The target is a DNA-binding PadR family transcriptional regulator from Acidobacteriota, possibly just one domain of it.

Target sequence: MSDEVKLSHTAAMILQAVNIGYLYGFSVMELTGLPSGTVYPALRRLERDGLIRSQWEKQSLADEELRPPRKYYKLTRTGERAIVVVLKRYPLLAKLTPASEESLSKELPA

Starting nanobody sequence: EVQLVESGGGLVQAGGSLRLSCVASGITFGIGMMAWYRQPPGNERDWVATIIGGYTIYADSVKGRFTVSRDNAKNTLYLQMNSLEPEDTATYYCWDFKSKIWGQGTLVTVSS

Modelled complex:
């Protein structure tokens, strides 16, 4: 199989984090242990490259938690294909545990 | 509504075998990228294995003893567990990467 996507280990880790349900920058930081100065630029690059797409959470949810709406991320179809390459190249990323049902039920996109 | 339903758990003696199934319920979806996790009593959920297309990856603790397979015609993911040890006692969950849902879990108890 040809390798159509070349991602650094850091970018691959962040893409995998989104793939397993860590949909906010802060969640990705918590899972990966990476600082905001690494995570947010990587998320921007992944979106520019068409591997993820951002959306704003519903205003009603943010109002219930007394805070501004937050941006969350989802894999595109291209990003889903890239994950296959990522896990073949960095198989230990499969060890990361997907987000809990509680976390997912609060903020899951339709 | 998409649901994953695990089955095949039960009580087994050490050294025994079980085969777990994870089937989609509610809608039909492709079996592209899925994983098995397990949660031992009183502990956090641990990764067991991931299948992506024809590629499989296993946790070191289960490598050589567990095998993941799938039947696309039946929308079913399998986990064949051989040479079971008491440390394999856990609730086993399947996870679907596309829908980002967990199954409800099936309990496996391995007695000494």
């Amino acid at each position: 199989m040809s390798d159509e996507v070349k991602l650094s280990h850091t970018a691959a880790m962040i893409l995998q984090a989104v793939n397993i349900g860590y949909l906010y920058g802060f969640s990705v930081m918590e899972l990966t242990g990476l600082p905001s100065g690494t995570v947010y630029p990587a998320l921007r690059r992944l979106e520019r490259d068409g591997l993820i797409r951002s959306q704003w959470e519903k205003q009603s949810l943010a109002d219930e938690e007394l805070r501004p709406p937050r941006k969350y991320y989802k894999l595109t179809r291209t990003g889903e294909r890239a994950i296959v390459v990522v896990l073949k190249r960095y198989p230990l990323l499969a060890k990361l545990t997907p987000a809990s049902e509680e976390s997912l039920s609060k903020e899951l996109p339709a | 509504e998409v649901q994953l339903v695990e089955s095949g758990g039960g009580l087994v003696q050490a050294g025994g075998s079980l085969r777990l199934s994870c089937v989609a319920s509610g809608i039909t979806f492709g079996i592209g990228m899925m994983a098995w996790y397990r949660q031992p009593p009183g502990n956090e959920r641990d990764w067991v294995a991931t299948i992506i297309g024809g590629y499989t990856i296993y946790a070191d603790s289960v490598k050589g003893r567990f095998t993941v397979s799938r039947d696309n015609a039946k929308n079913t993911l399998y986990l064949q567990m051989n040479s079971l040890e008491p440390e394999d006692t856990a609730t086993y969950y399947c996870w679907d990467f596309k829908s980002k849902i967990w199954g409800q879990g099936t309990l496996v108890t391995v007695s000494s």

Every structure and every verdict on binding here is a computed prediction, and none has been measured.

We begin with Y55L in the nanobody's CDR2, counting residues sequentially along each chain rather than by an antibody scheme. Predicted binding is essentially unchanged. The tyrosine rests against K88 on a target helix, and leucine does the same, which suggests that this contact needs only a greasy surface. The starting design remains the running best.

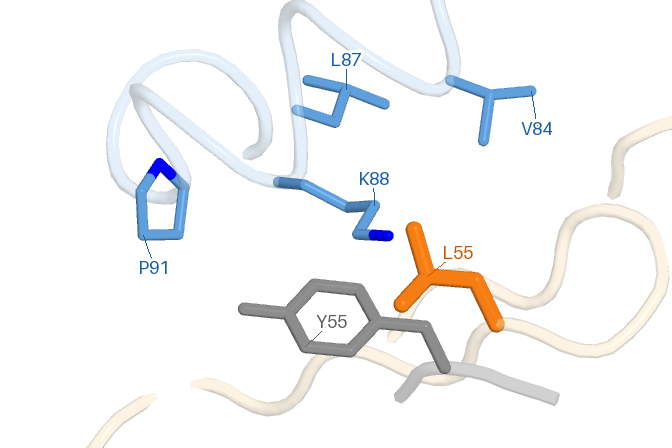
The Y55L swap beside target V84, L87, K88 and P91, with the old side chain in gray, the new one in orange and target residues in blue. In every panel, a dashed line is a polar contact in that particular model; only those that persist from model to model count as bonds in the text.

Next comes K100Q, in CDR3, and it is inferior by the score. The lysine hydrogen bonds to the backbone of target N19 and lies against N19 and G21. With glutamine, the complex has no reliable predicted arrangement, so we cannot say which interaction matters.

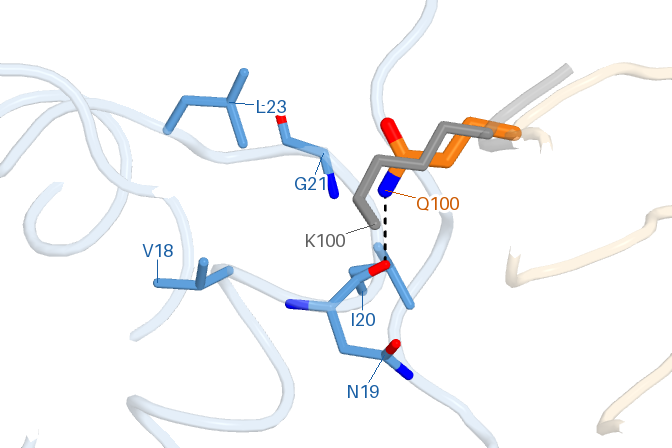
The K100Q swap near target N19, I20 and G21.

Back in CDR2, I52L reduces predicted binding. Isoleucine sits against V84 and L87 on the target helix, while the leucine variant cannot be placed with confidence. These side chains are isomers, so the site may be sensitive to where the chain branches.

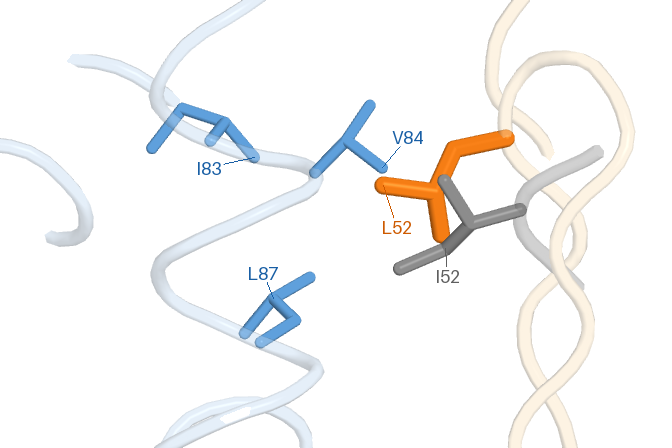
The I52L swap with target I83, V84 and L87.

With Y55R, predicted binding is sharply reduced. The tyrosine's contact with target K88 gives way to an uncertain docking. One plausible reason is that arginine brings a positive charge up to a lysine, in an otherwise hydrophobic patch.

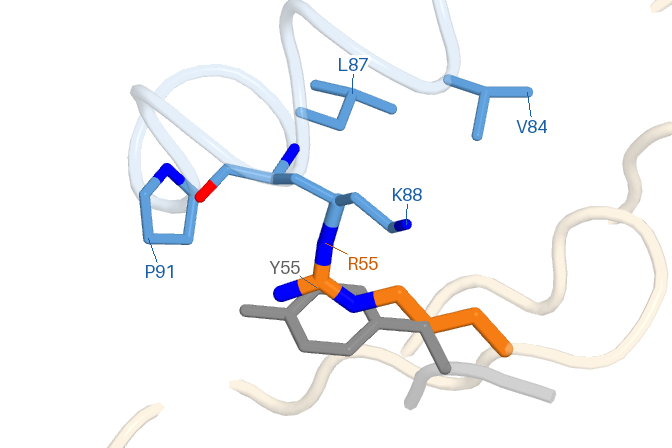
The Y55R swap alongside target V84, L87, K88 and P91.

The W95M variant, in CDR3, comes out about level by the score. Tryptophan spans target I20, P98 and L104, whereas methionine reaches only P98. The binder also loses hydrogen bonds from Y37 and W102 to the target backbone, and the contact of M33 with target I83. New packing by binder I52, Y55 and F97 may make up the difference. We keep the tryptophan.

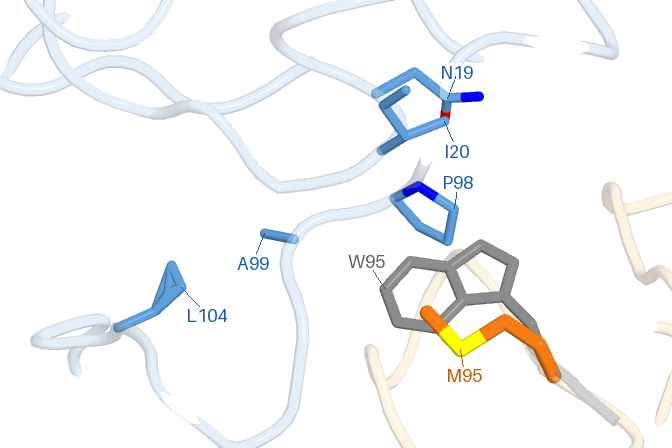
The W95M swap among target I20, P98 and L104.

Now take K100L, which improves predicted binding. The lysine's hydrogen bond to the target N19 backbone goes, but leucine keeps the contact with G21 and adds target L23 and L104. Binder W102 also picks up target T97. Covering those nonpolar side chains appears to be worth more than the hydrogen bond, and this variant becomes the running best.

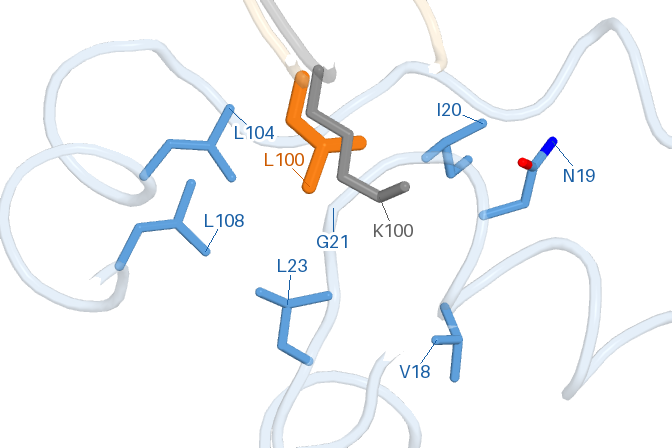
The K100L swap with target N19, G21, L23 and L104.

On that background, I52R is far inferior by the score. Isoleucine covers target V84 and L87, and with arginine no dependable binding geometry emerges. A long, charged side chain is probably a poor match for this nonpolar face of the helix.

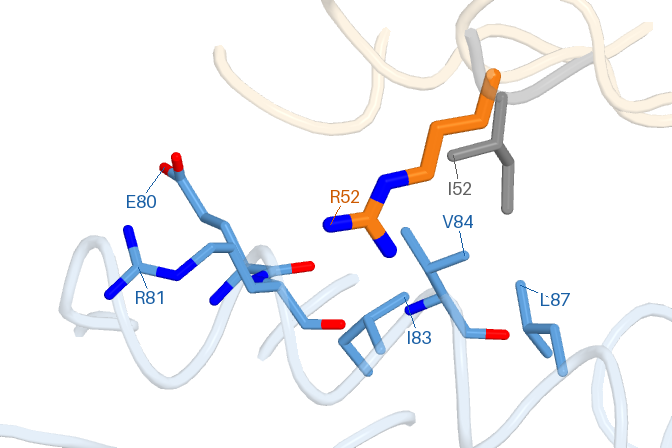
The I52R swap, laid onto the earlier design's pose, near target E80, I83, V84 and L87.

The I57V swap trims one carbon from a CDR2 side chain, and predicted binding is reduced. In the running best, isoleucine touches target L87. Valine touches P91 instead, and binder W102 loses its contact with target T97. The extra carbon may be what lets this position reach L87.

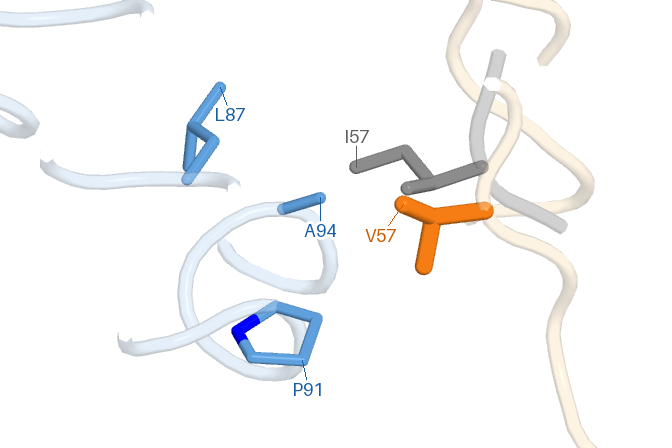
The I57V swap next to target L87, P91 and A94.

Then we have Y55F, a variant that is superior by the score. Where tyrosine meets only target K88, phenylalanine lies across V84, L87 and K88. The sole chemical difference is the hydroxyl, and removing it seems to let the ring settle onto the hydrophobic helix surface. The running best now carries K100L and Y55F.

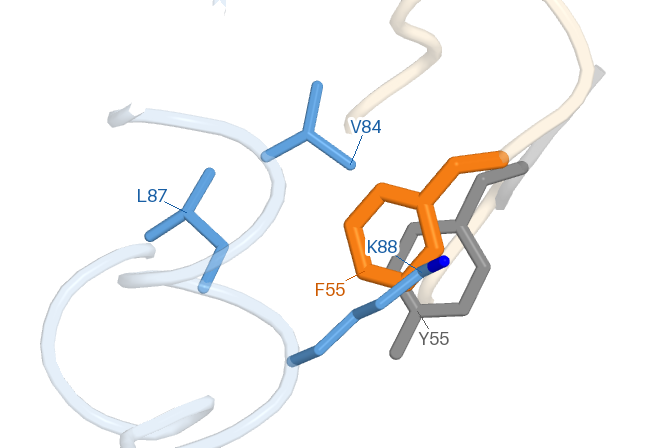
The Y55F swap against target V84, L87 and K88.

Also in CDR2, T50F brings a large reduction in predicted binding. Threonine only grazes target L87 and A94. Phenylalanine packs against both, and binder D46 gains a salt bridge to target K95. But framework residue Y37 loses its hydrogen bonds to the backbone of target A94 and L96, and binder K98 loses its salt bridge to target E80. The ring likely wedges the partners apart, buying local contact at the expense of the wider interface.

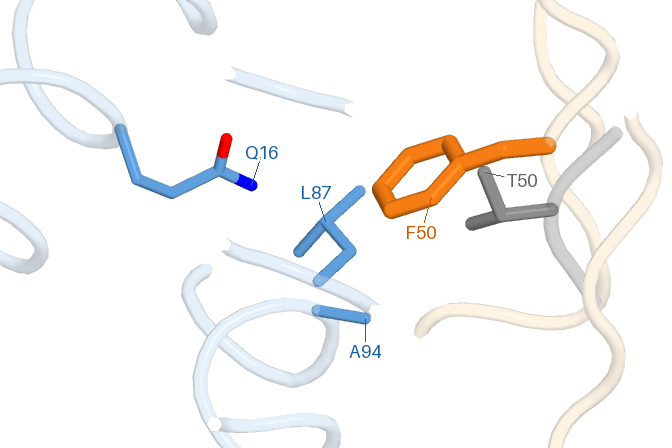
The T50F swap with target Q16, L87 and A94.

We return to I52L, now on the current running best, and it is far inferior by the score. Both isoleucine and leucine touch target V84, so the local contact explains little. Farther off, binder Y37 loses its hydrogen bond to the target A94 backbone, perhaps because the altered branching shifts how the nanobody sits.

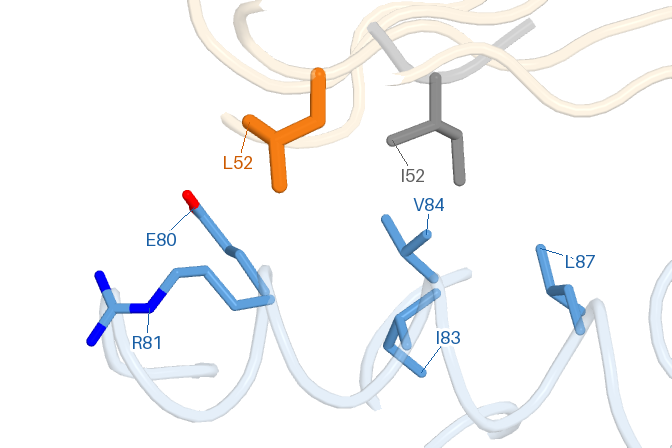
The I52L swap near target I83, V84 and L87.

Predicted binding is reduced with W95Y. Tryptophan touches target I20, P98 and L104, and tyrosine retains only P98. Binder L100 gains target I20, but a hydrogen bond from the binder's R45 backbone to target T97 disappears. Methionine gave up the same direct contacts without a penalty, so tyrosine's polar tip or rigid shape may be the trouble.

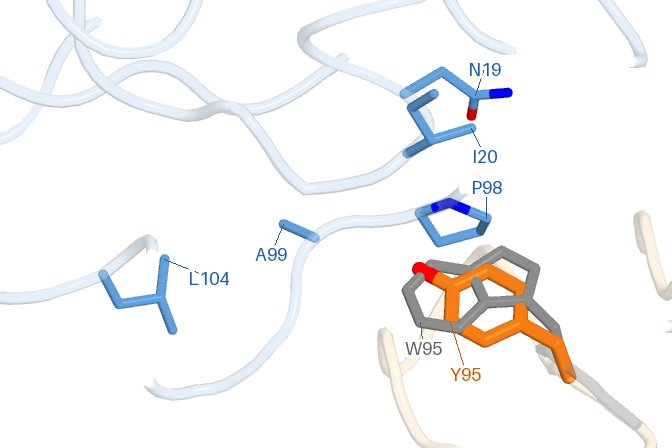
The W95Y swap among target I20, P98 and L104.

Two positions along CDR3, F97Q improves predicted binding. Phenylalanine simply leans on target N19 and I20. Glutamine gives up I20 but hydrogen bonds to both the backbone and the side chain of N19, and binder L100 gains contact with target L104. This seems to outweigh several losses: binder M33 and K98 both part from target E80, and the hydrogen bond from binder R45 to target T97 goes. An amide is a natural partner for asparagine, and F97Q joins the running best.

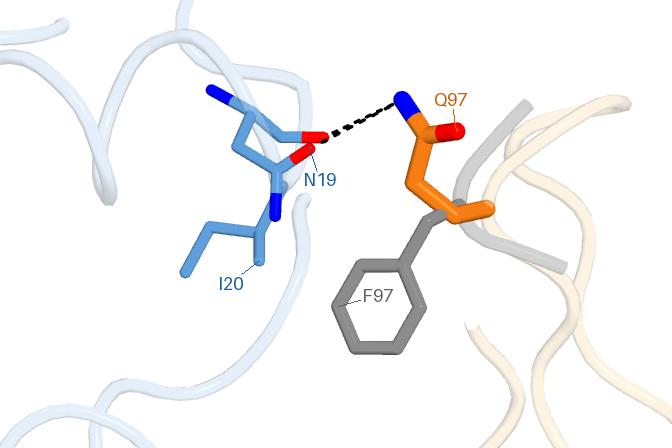
The F97Q swap beside target N19 and I20.

With F55L, predicted binding is about unchanged. Leucine keeps target L87 and K88 but lets go of V84. Small packing gains by binder I52, I57 and L100 may compensate. A sizeable nonpolar side chain apparently serves here even without a ring, though phenylalanine stays in the running best.

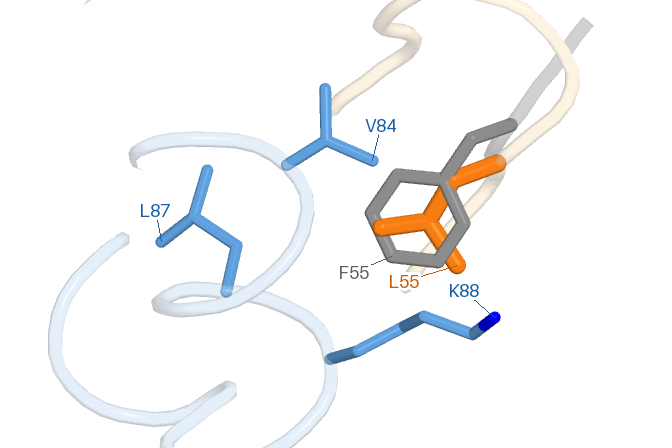
The F55L swap against target V84, L87 and K88.

The L100V variant is inferior by the score. Leucine reaches target G21 and L104, while the shorter valine just brushes G21. Binder Q97 also loses its hydrogen bond to the target N19 backbone, and extra packing by binder M33, I52 and I57 does not offset this. Position 100 seems to need length as well as hydrophobicity.

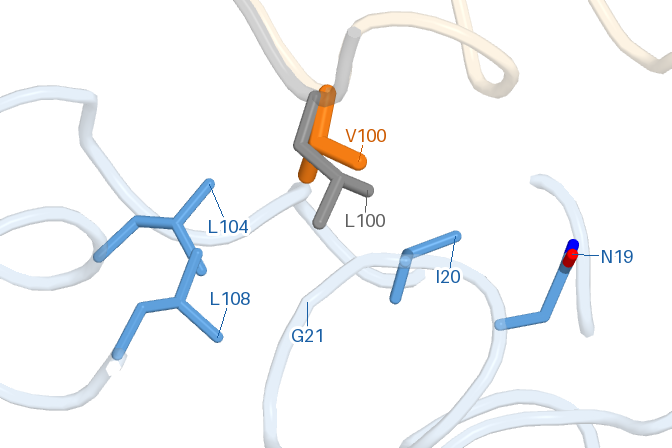
The L100V swap with target N19, G21 and L104.

Next door, I101V leaves predicted binding much as it was. Isoleucine hardly meets target E101, and valine makes no consistent contact with the target. There is little here to lose, and the running best stands.

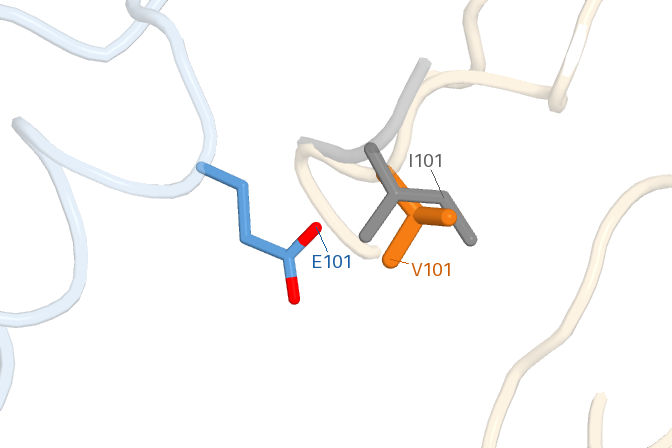
The I101V swap near target E101.

For L100Y, the result is roughly a tie by the score. Tyrosine preserves leucine's contacts with target G21 and L104 and adds I20. The site evidently has room for a ring, but the added contact brings no clear benefit, so leucine is retained.

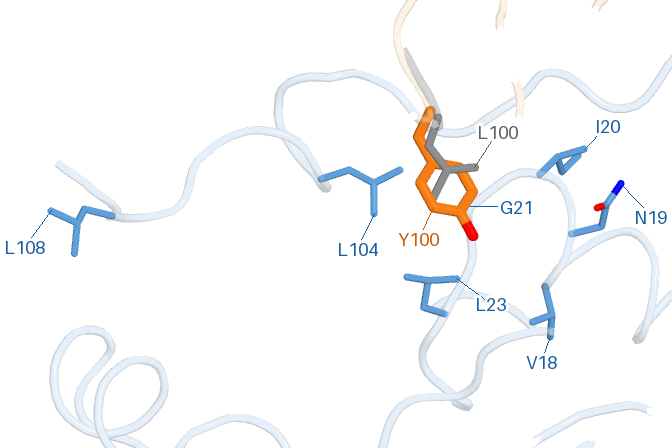
The L100Y swap alongside target I20, G21 and L104.

Under W95H, predicted binding is greatly reduced. Tryptophan now bridges target I20 and P98, and histidine holds only P98. Binder Y37 loses its hydrogen bond to the target A94 backbone, and binder W102 loses target T97. The return of the salt bridge from binder K98 to target E80 does not rescue it, nor does binder L100 touching target I20. A small polar ring probably suits this nonpolar spot badly.

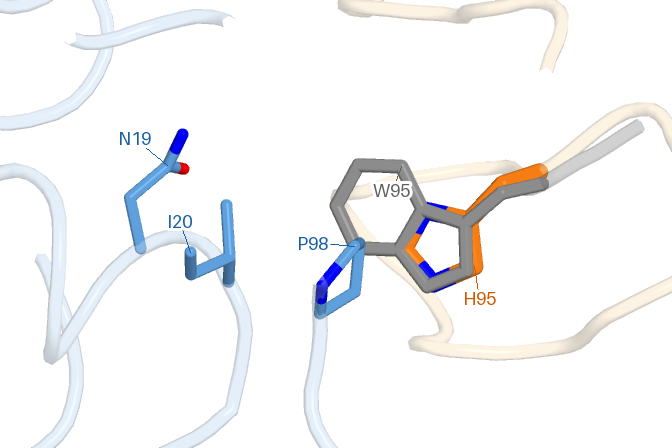
The W95H swap with target N19, I20 and P98.

The F55Q swap is inferior by the score. Of phenylalanine's contacts with target V84, L87 and K88, glutamine keeps only K88. The amide that pairs well with target N19 seems to have little to offer this hydrophobic helix face.

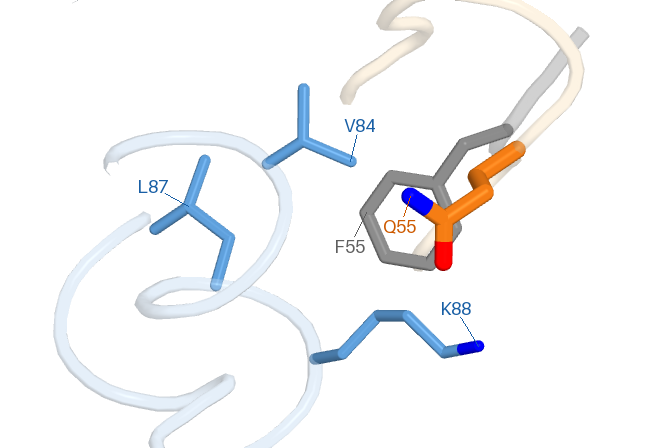
The F55Q swap beside target V84, L87 and K88.

The best design overall therefore carries K100L, Y55F and F97Q. It is far superior to the start by the score, and its interface is predicted with confidence.

Final nanobody sequence: EVQLVESGGGLVQAGGSLRLSCVASGITFGIGMMAWYRQPPGNERDWVATIIGGFTIYADSVKGRFTVSRDNAKNTLYLQMNSLEPEDTATYYCWDQKSLIWGQGTLVTVSS

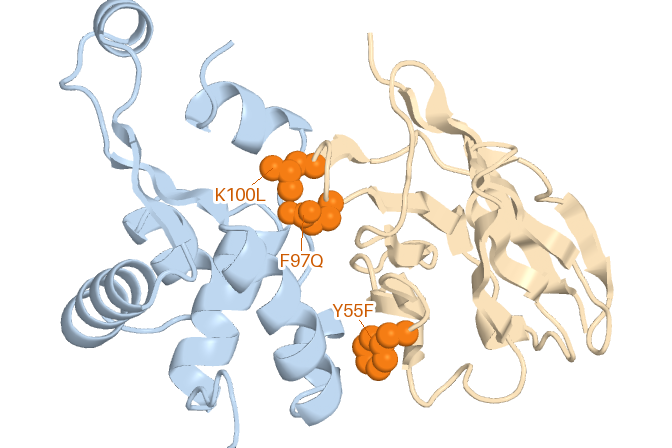
The whole final complex, with the target in pale blue, the binder in pale orange and the side chains that differ from the start as orange spheres.

So what does this target want from a binder? On the helix bearing target V84, L87 and K88, the predictions favor nonpolar CDR2 side chains of the right shape: isoleucine at 52 and 57, and phenylalanine at 55, with leucine a close alternative there. They disfavor arginine at 52 or 55, glutamine at 55, leucine at 52 and valine at 57. At 50, the small threonine is preferred to a bulky ring.

In CDR3, the predictions favor glutamine at 97 to hydrogen bond with target N19, and leucine or tyrosine at 100 to reach target G21 and L104, where valine falls short. At 95 they favor tryptophan over target I20 and P98. Methionine is tolerated there in the starting design, while tyrosine and especially histidine are best avoided. Position 101 appears to contribute little.

Finally, the framework carries the stretch from target A94 to A99. Binder Y37 hydrogen bonds to the backbone of A94 and L96, W47 lies against A94 and K95, and W102 covers T97 and P98 while bonding to the backbone of A99. None of these three binder residues is swapped here, but several of the largest predicted losses coincide with Y37 losing a hydrogen bond. The predictions favor swaps that fit their own patch while leaving those backbone contacts in place.